The target was tubulin-specific chaperone A from Harpellales, possibly a single domain of the protein. Its site was a largely helical surface on which leucines and other aliphatic residues lay among lysines, arginines and glutamates. The starting design, a 92-residue minibinder, met this surface with two helices.

Target sequence: MKKSAYCKASVLHSPQRSENMSSLRALKIKTGSLSRLIKDKTVYLNEAEEVKEKISKLIEAKADEWDIKKQREILEETLGMLPGCDKRIAIARQDLENLVGTSELEQAKSLLENTAL

Starting binder sequence: SSSSSSSRREERKELIEEIKEDLEFLKEIIEELEDLFQSPAGRRERRTLITLLRIAFFIVRVKIQQLSNENGDDSGFDVSELQRELQKLMNN

A model of the two together, with the target as the first chain:
Amino acid sequence: MKKSAYCKASVLHSPQRSENMSSLRALKIKTGSLSRLIKDKTVYLNEAEEVKEKISKLIEAKADEWDIKKQREILEETLGMLPGCDKRIAIARQDLENLVGTSELEQAKSLLENTAL
Amino acid sequence: SSSSSSSRREERKELIEEIKEDLEFLKEIIEELEDLFQSPAGRRERRTLITLLRIAFFIVRVKIQQLSNENGDDSGFDVSELQRELQKLMNN
Repeated sequence: MKKSAYCKASVLHSPQRSENMSSLRALKIKTGSLSRLIKDKTVYLNEAEEVKEKISKLIEAKADEWDIKKQREILEETLGMLPGCDKRIAIARQDLENLVGTSELEQAKSLLENTAL
Repeated sequence: SSSSSSSRREERKELIEEIKEDLEFLKEIIEELEDLFQSPAGRRERRTLITLLRIAFFIVRVKIQQLSNENGDDSGFDVSELQRELQKLMNN
């Protein structure tokens, strides 16, 4: 409903403080992107586990080999999605790490490390 | 002079709004991180996000300190409320 922040200052920056606002806004956006990608991978992982359970049950029940083959094909397709997920997650993680190196976040990180974590 | 004083008051108001917006960003980041705790995937990414969240909390805390250091009684704004909101988010 109206809880979306889409009309917020995604396009608005004060020049004097735009680095600080841009950094935290960019952090929020990239965190959301990374979170979505991880959730996508989790869905595939859960589906793969469900299919593995189905295969185990079909084997125990001595089901027709064709039924087992179809489930293994589904498992292979599901697992085949994971390398793409991992690649996109790695890119998004790198984007977050690059953000830290470009502005106020790097300064804050240095200060936190120097004040004895 | 009075023109300089008016410029400072506008800068103070801008800082207050920036802090409020940053607190909303922090809340959203925390919610995303909580969602990630529901999943076994992304453990390395959760650690990265927690570190980034600590950095973001530090930045907001510095901005609130800047507001306090500007001798803000003139604004009538309660810096303590912003500090309380930040601490509430940190306890999440």

All structures and effects on binding described here were computed, and none was measured. Each candidate was built from, and compared with, the best design up to that point, termed the incumbent.

The first candidate carried the binder changes Glu21→Asp and Leu52→Ile. Glu21 had no stable contact, whereas Leu52 lay against target Leu27, Leu96 and Val100. Predicted binding was essentially unchanged, and the incumbent stayed. Ile52 reached the same three residues, suggesting that this hydrophobic patch accepted either isomer.

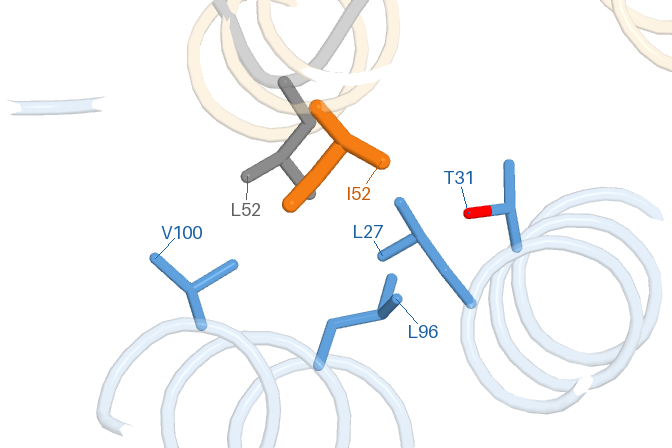
Leu52→Ile beside target Leu27, Leu96 and Val100, with the old side chain gray, the new one orange and target residues blue. In every panel, a dashed line is a polar contact in that particular model; the description keeps to bonds found in a majority of the models.

Glu11→Asp was next paired with Asp35→Asn. Glu11 had a backbone hydrogen bond to target Arg17, and Asp35 a salt bridge to target Lys39. The pair was predicted to be harmless but brought no gain and was not kept. Both interactions disappeared, so neither seemed essential.

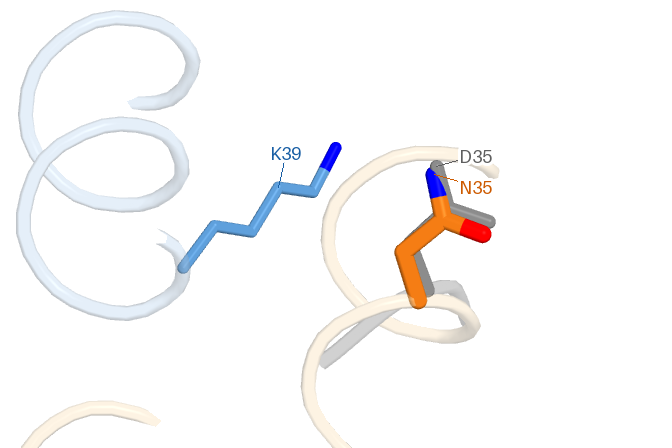
Asp35→Asn beside target Lys39.

Thr48→Val and Phe58→Val both lay in the binder's second helix. Thr48 had grazed target Arg93 and Glu97, while Phe58 rested on target Ala108, Leu111 and Leu112. Predicted binding improved, and this candidate became the incumbent. Val48 packed against Arg93, Val58 kept all three partners, and binder Ile55 gained target Ala108. The smaller residue at 58 may have let the helices settle closer, although neither change was tested alone.

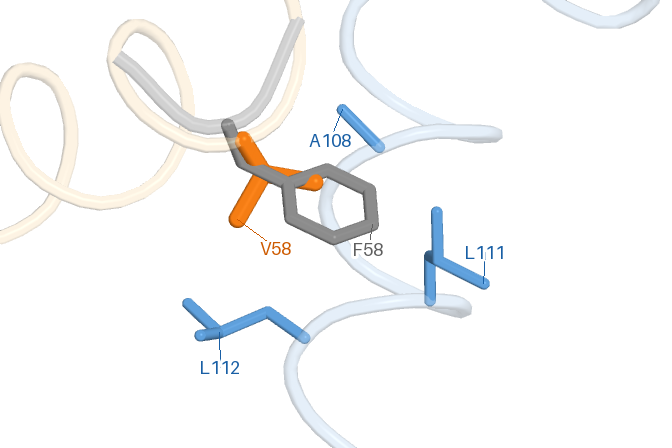
Phe58→Val beside target Ala108, Leu111 and Leu112.

Asp35→Glu and Arg44→Trp altered the bridge to target Lys39 and an arginine lying against the like-charged target Arg93. The candidate ranked lower. Glu35 lost the bridge, and Trp44 lay across target Thr31, Leu34, Ile38 and Leu96 in a shifted pose. The bulky ring may have displaced the binder, whose first helix lost contacts with target Leu24, Leu27 and Lys28.

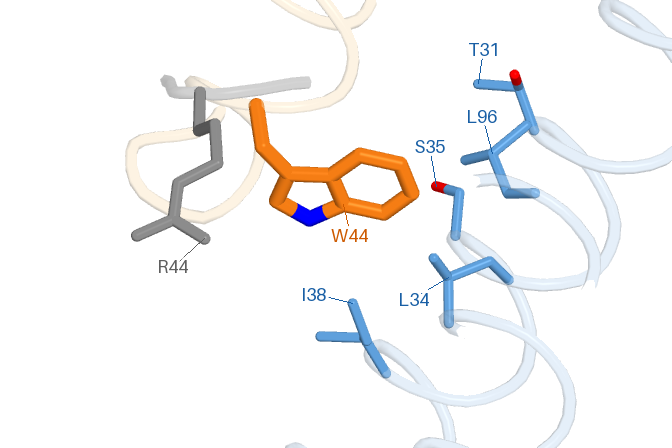
Arg44→Trp, with the old binder laid onto the new pose, near target Thr31, Leu34, Ile38 and Leu96.

Another candidate combined Ile29→Trp, at a residue touching target Leu27 and Lys28, with Arg44→Glu, next to target Arg93. Predicted affinity fell. Glu44 made no lasting contact despite its complementary charge. Trp29 exchanged Lys28 for target Thr31, and three other first-helix residues lost packing, possibly because the ring crowded the interface.

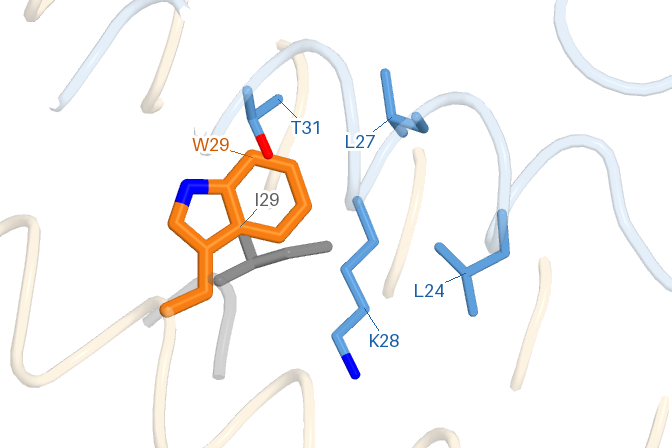
Ile29→Trp beside target Leu24, Leu27, Lys28 and Thr31.

Leu15→Phe changed a residue then without a stable partner, and Ile59→Leu one that touched target Leu24, Glu104, Leu105 and Ala108. The predicted effect was positive, and both were carried forward. In this model Phe15 had no stable partner either, and Leu59 retained only Leu24 and Glu104, so the contacts did not explain the gain.

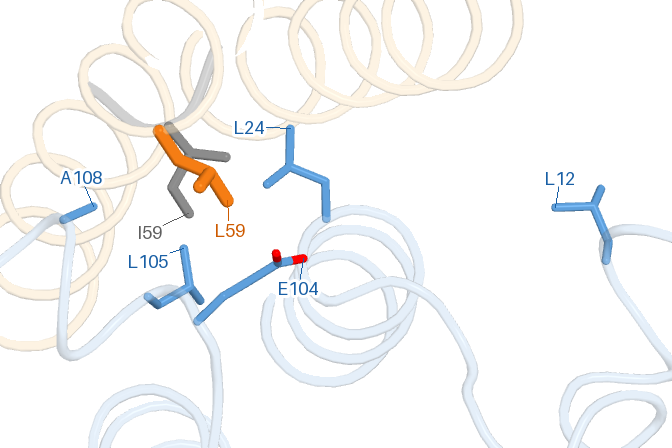
Ile59→Leu beside target Leu24, Glu104, Leu105 and Ala108.

Ile29→Met and Leu59→Ala followed, at residues packed against target Leu27 and Lys28, and target Leu24 and Glu104, respectively. Predicted binding was reduced. Met29 preserved its contacts, but Ala59 only brushed target Leu105 and Ala108, and binder Leu49 and Leu52 each lost a hydrophobic partner. Alanine was probably too short to fill the space.

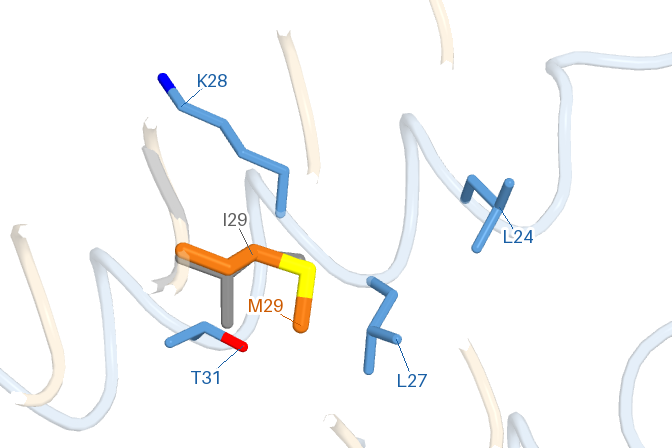
Ile29→Met beside target Leu24, Leu27, Lys28 and Thr31.

Gly42→Arg and Glu45→Ile lay near the start of the second helix. Gly42 had grazed target Ile38, while Glu45 touched target Leu34, Ile38 and Ile89 and formed a salt bridge with Arg93. The candidate ranked far lower, and no reliable complex was obtained. Crowding at 42 and loss of the bridge were both plausible causes.

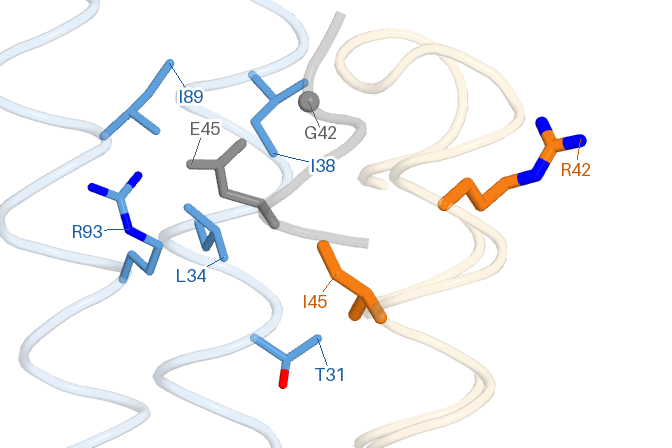
Gly42→Arg and Glu45→Ile, laid onto the earlier pose, near target Leu34, Ile38, Ile89 and Arg93.

Gly42→Leu was combined with Val62→Leu, the old residues making slight contact with target Ile38 and Leu111, respectively. Predicted affinity fell sharply. Leu62 packed on Leu111 and Leu42 still only skimmed Ile38, but the pose moved and binder Ser39 lost its hydrogen bond to target Thr42. A side chain at 42 may have disturbed the turn into the second helix.

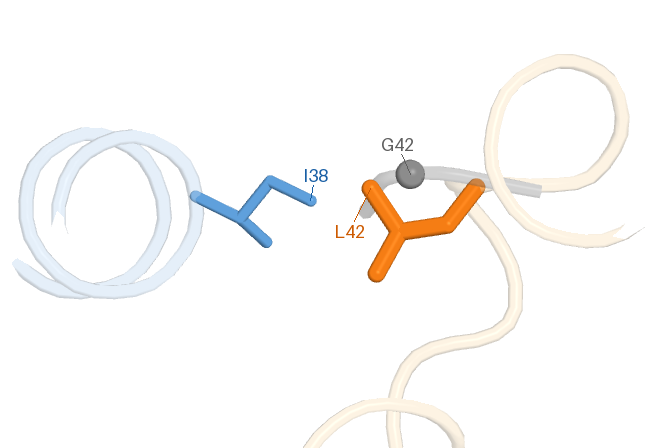
Gly42→Leu beside target Ile38.

Ala41→Glu and Val48→Lys introduced two charges. Ala41 had lightly touched target Ile38, Thr42 and Leu45, and Val48 had packed against target Arg93. The candidate ranked higher and replaced the incumbent. Glu41 lay against target Leu45 and formed a salt bridge with target Lys41, the likeliest source of the gain, although it was not isolated. Lys48 still packed on Arg93 despite their like charges.

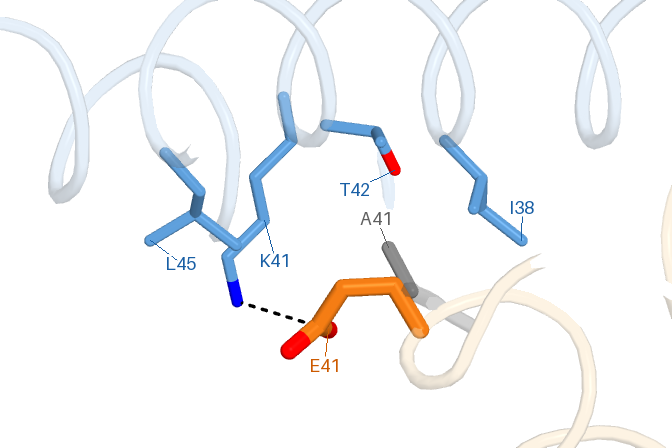
Ala41→Glu beside target Ile38, Lys41, Thr42 and Leu45.

Val62→Pro and Asn69→Ala replaced a marginal contact with target Leu111 and a residue with no stable partner. The predicted effect was strongly negative. Neither new residue held a contact, and the salt bridge from binder Lys63 to target Glu104 vanished. Proline, which lacks a backbone amide hydrogen, probably distorted the helix.

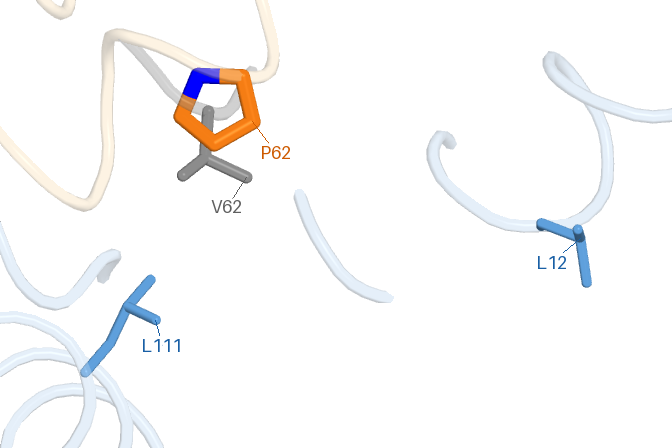
Val62→Pro near target Leu12 and Leu111.

Gly42→Phe and Gln66→Asp changed residues at the fringes of target Ile38 and Ala5, respectively. Predicted binding was greatly reduced, and the binder could not be placed with confidence. Bulk at 42 was again suspect, although aspartate, a poor helix former, may have contributed.

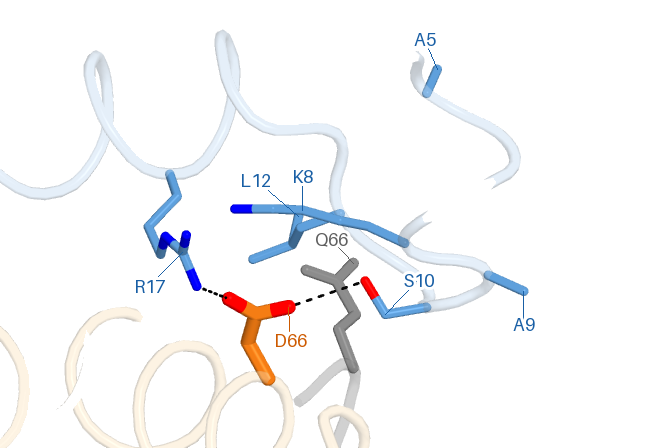
Gln66→Asp near target Ala5, Lys8, Ala9 and Leu12.

Gly42→Phe, beside target Ile38, was also tried with Asn69→Ala, at a position without stable contacts. This candidate ranked far below the incumbent. Phe42 packed on Ile38, but binder Glu41 lost target Leu45, consistent with too little room at this end of the helix. Ala69 remained unengaged, though its role could not be excluded.

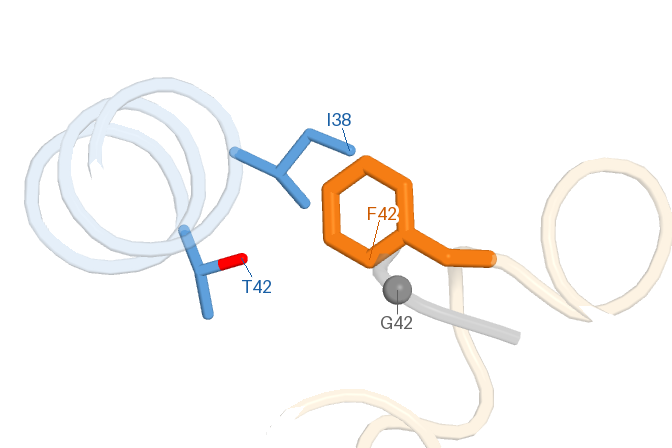
Gly42→Phe beside target Ile38 and Thr42.

Ser3→Met, at a residue with no stable partner, accompanied Val62→Pro, at the edge of target Leu111. The pair was predicted to be harmful. Neither new residue engaged the target. As the change shared with an earlier losing candidate, proline within the helix was the more likely cause.

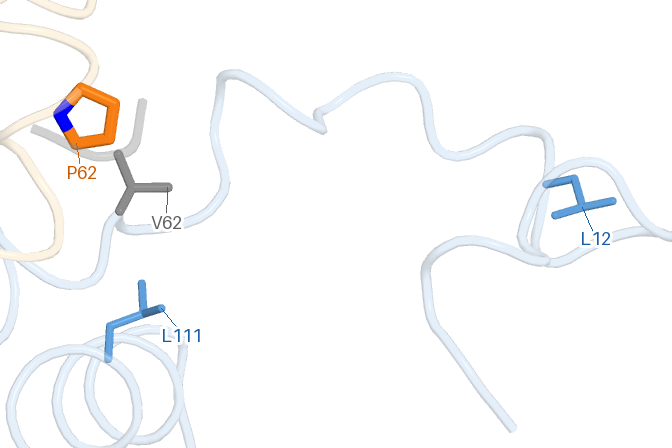
Val62→Pro near target Leu12 and Leu111.

Glu32→Leu was paired with the reversion Lys48→Val. Glu32 had packed on target Gly32 and Ser35, with a hydrogen bond to Ser35 and a salt bridge to Lys39, while Lys48 lay against target Arg93. Predicted affinity dropped steeply. The pose shifted, Leu32 kept only its packing on Ser35, and Val48 touched target Arg93, Leu96 and Glu97. Because valine at 48 had served in earlier incumbents, loss of the glutamate's polar bonds was the stronger explanation.

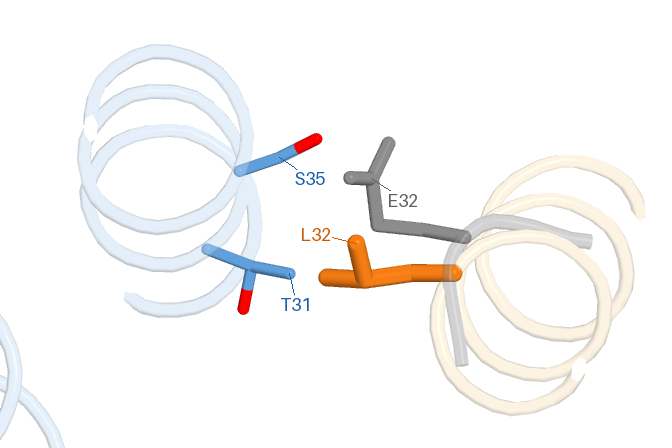
Glu32→Leu, with the old binder laid onto the new pose, near target Thr31 and Ser35.

Phe25→Leu and Ile29→Leu lay a turn apart in the first helix. Phe25 had rested on target Leu24, Arg25 and Lys28, and Ile29 on target Leu27 and Lys28. Predicted binding was about the same, and the incumbent was retained. Leu25 kept the same partners and Leu29 moved to target Thr31, suggesting that a medium-sized hydrophobic residue sufficed at both positions.

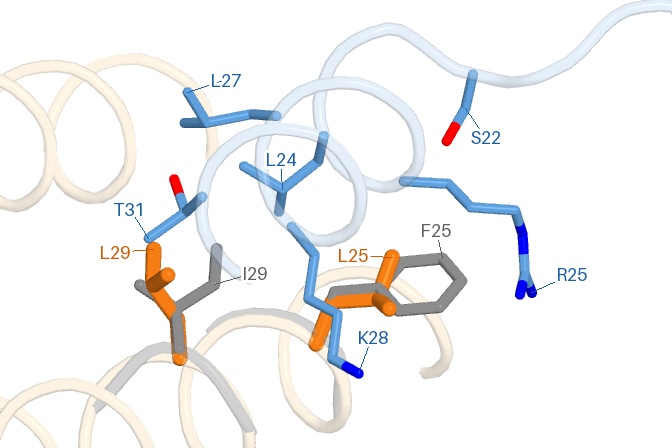
Phe25→Leu and Ile29→Leu beside target Leu24, Arg25, Leu27, Lys28 and Thr31.

Glu18→Gln and Ile55→Asp replaced an acid close to the like-charged target Glu104 and a residue packed against target Leu105, Ala108 and Lys109. The predicted effect was markedly negative. In a shifted pose, Gln18 touched target Met21, Asp55 only grazed target Val100, and binder Val58 and Leu59 each lost a partner. Placing a carboxylate in this hydrophobic patch probably outweighed any relief of repulsion.

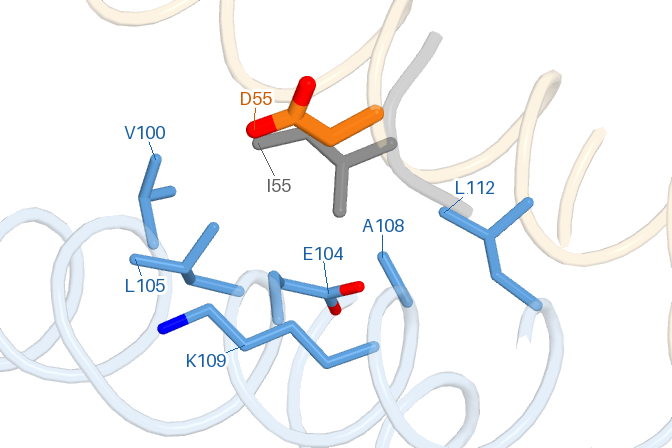
Ile55→Asp near target Val100, Leu105, Ala108, Lys109 and Leu112.

The best design overall was the candidate that introduced Ala41→Glu and Val48→Lys. It ranked far above the start, had a confidently predicted interface, and differed by Leu15→Phe, Ala41→Glu, Thr48→Lys, Phe58→Val and Ile59→Leu. In its final model, Phe15 packed on target Tyr6 and Ala9, a contact not seen when that change was introduced.

Final binder sequence: SSSSSSSRREERKEFIEEIKEDLEFLKEIIEELEDLFQSPEGRRERRKLITLLRIAFVLVRVKIQQLSNENGDDSGFDVSELQRELQKLMNN

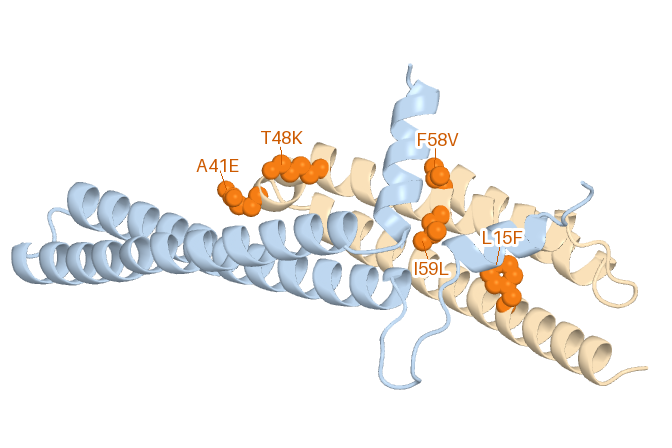
The final complex, with the target pale blue, the binder pale orange and side chains differing from the start as orange spheres.

Overall, the predictions favored a hydrophobic core bordered by salt bridges. On the binder's second helix, aliphatic residues at 49, 52, 55, 58 and 59 covered target Leu24, Leu34, Leu96 and the stretch from Leu105 to Leu112, with valine sufficient at 58 and a side chain longer than alanine apparently needed at 59. On the first helix, Phe or Leu at 25 and Ile or Leu at 29 suited the surface from target Leu24 to Thr31. The favored designs held binder Glu32, Glu41 and Glu45 opposite target Lys39, Lys41 and Arg93, and binder Lys63 opposite target Glu104, whereas the charge at binder position 35 appeared dispensable. Although every change was tested in a pair, the predictions argued against replacing Gly42 with a large residue, and against tryptophan at 29 or 44, proline at 62, aspartate at 55, and hydrophobic substitutes for Glu32 or Glu45.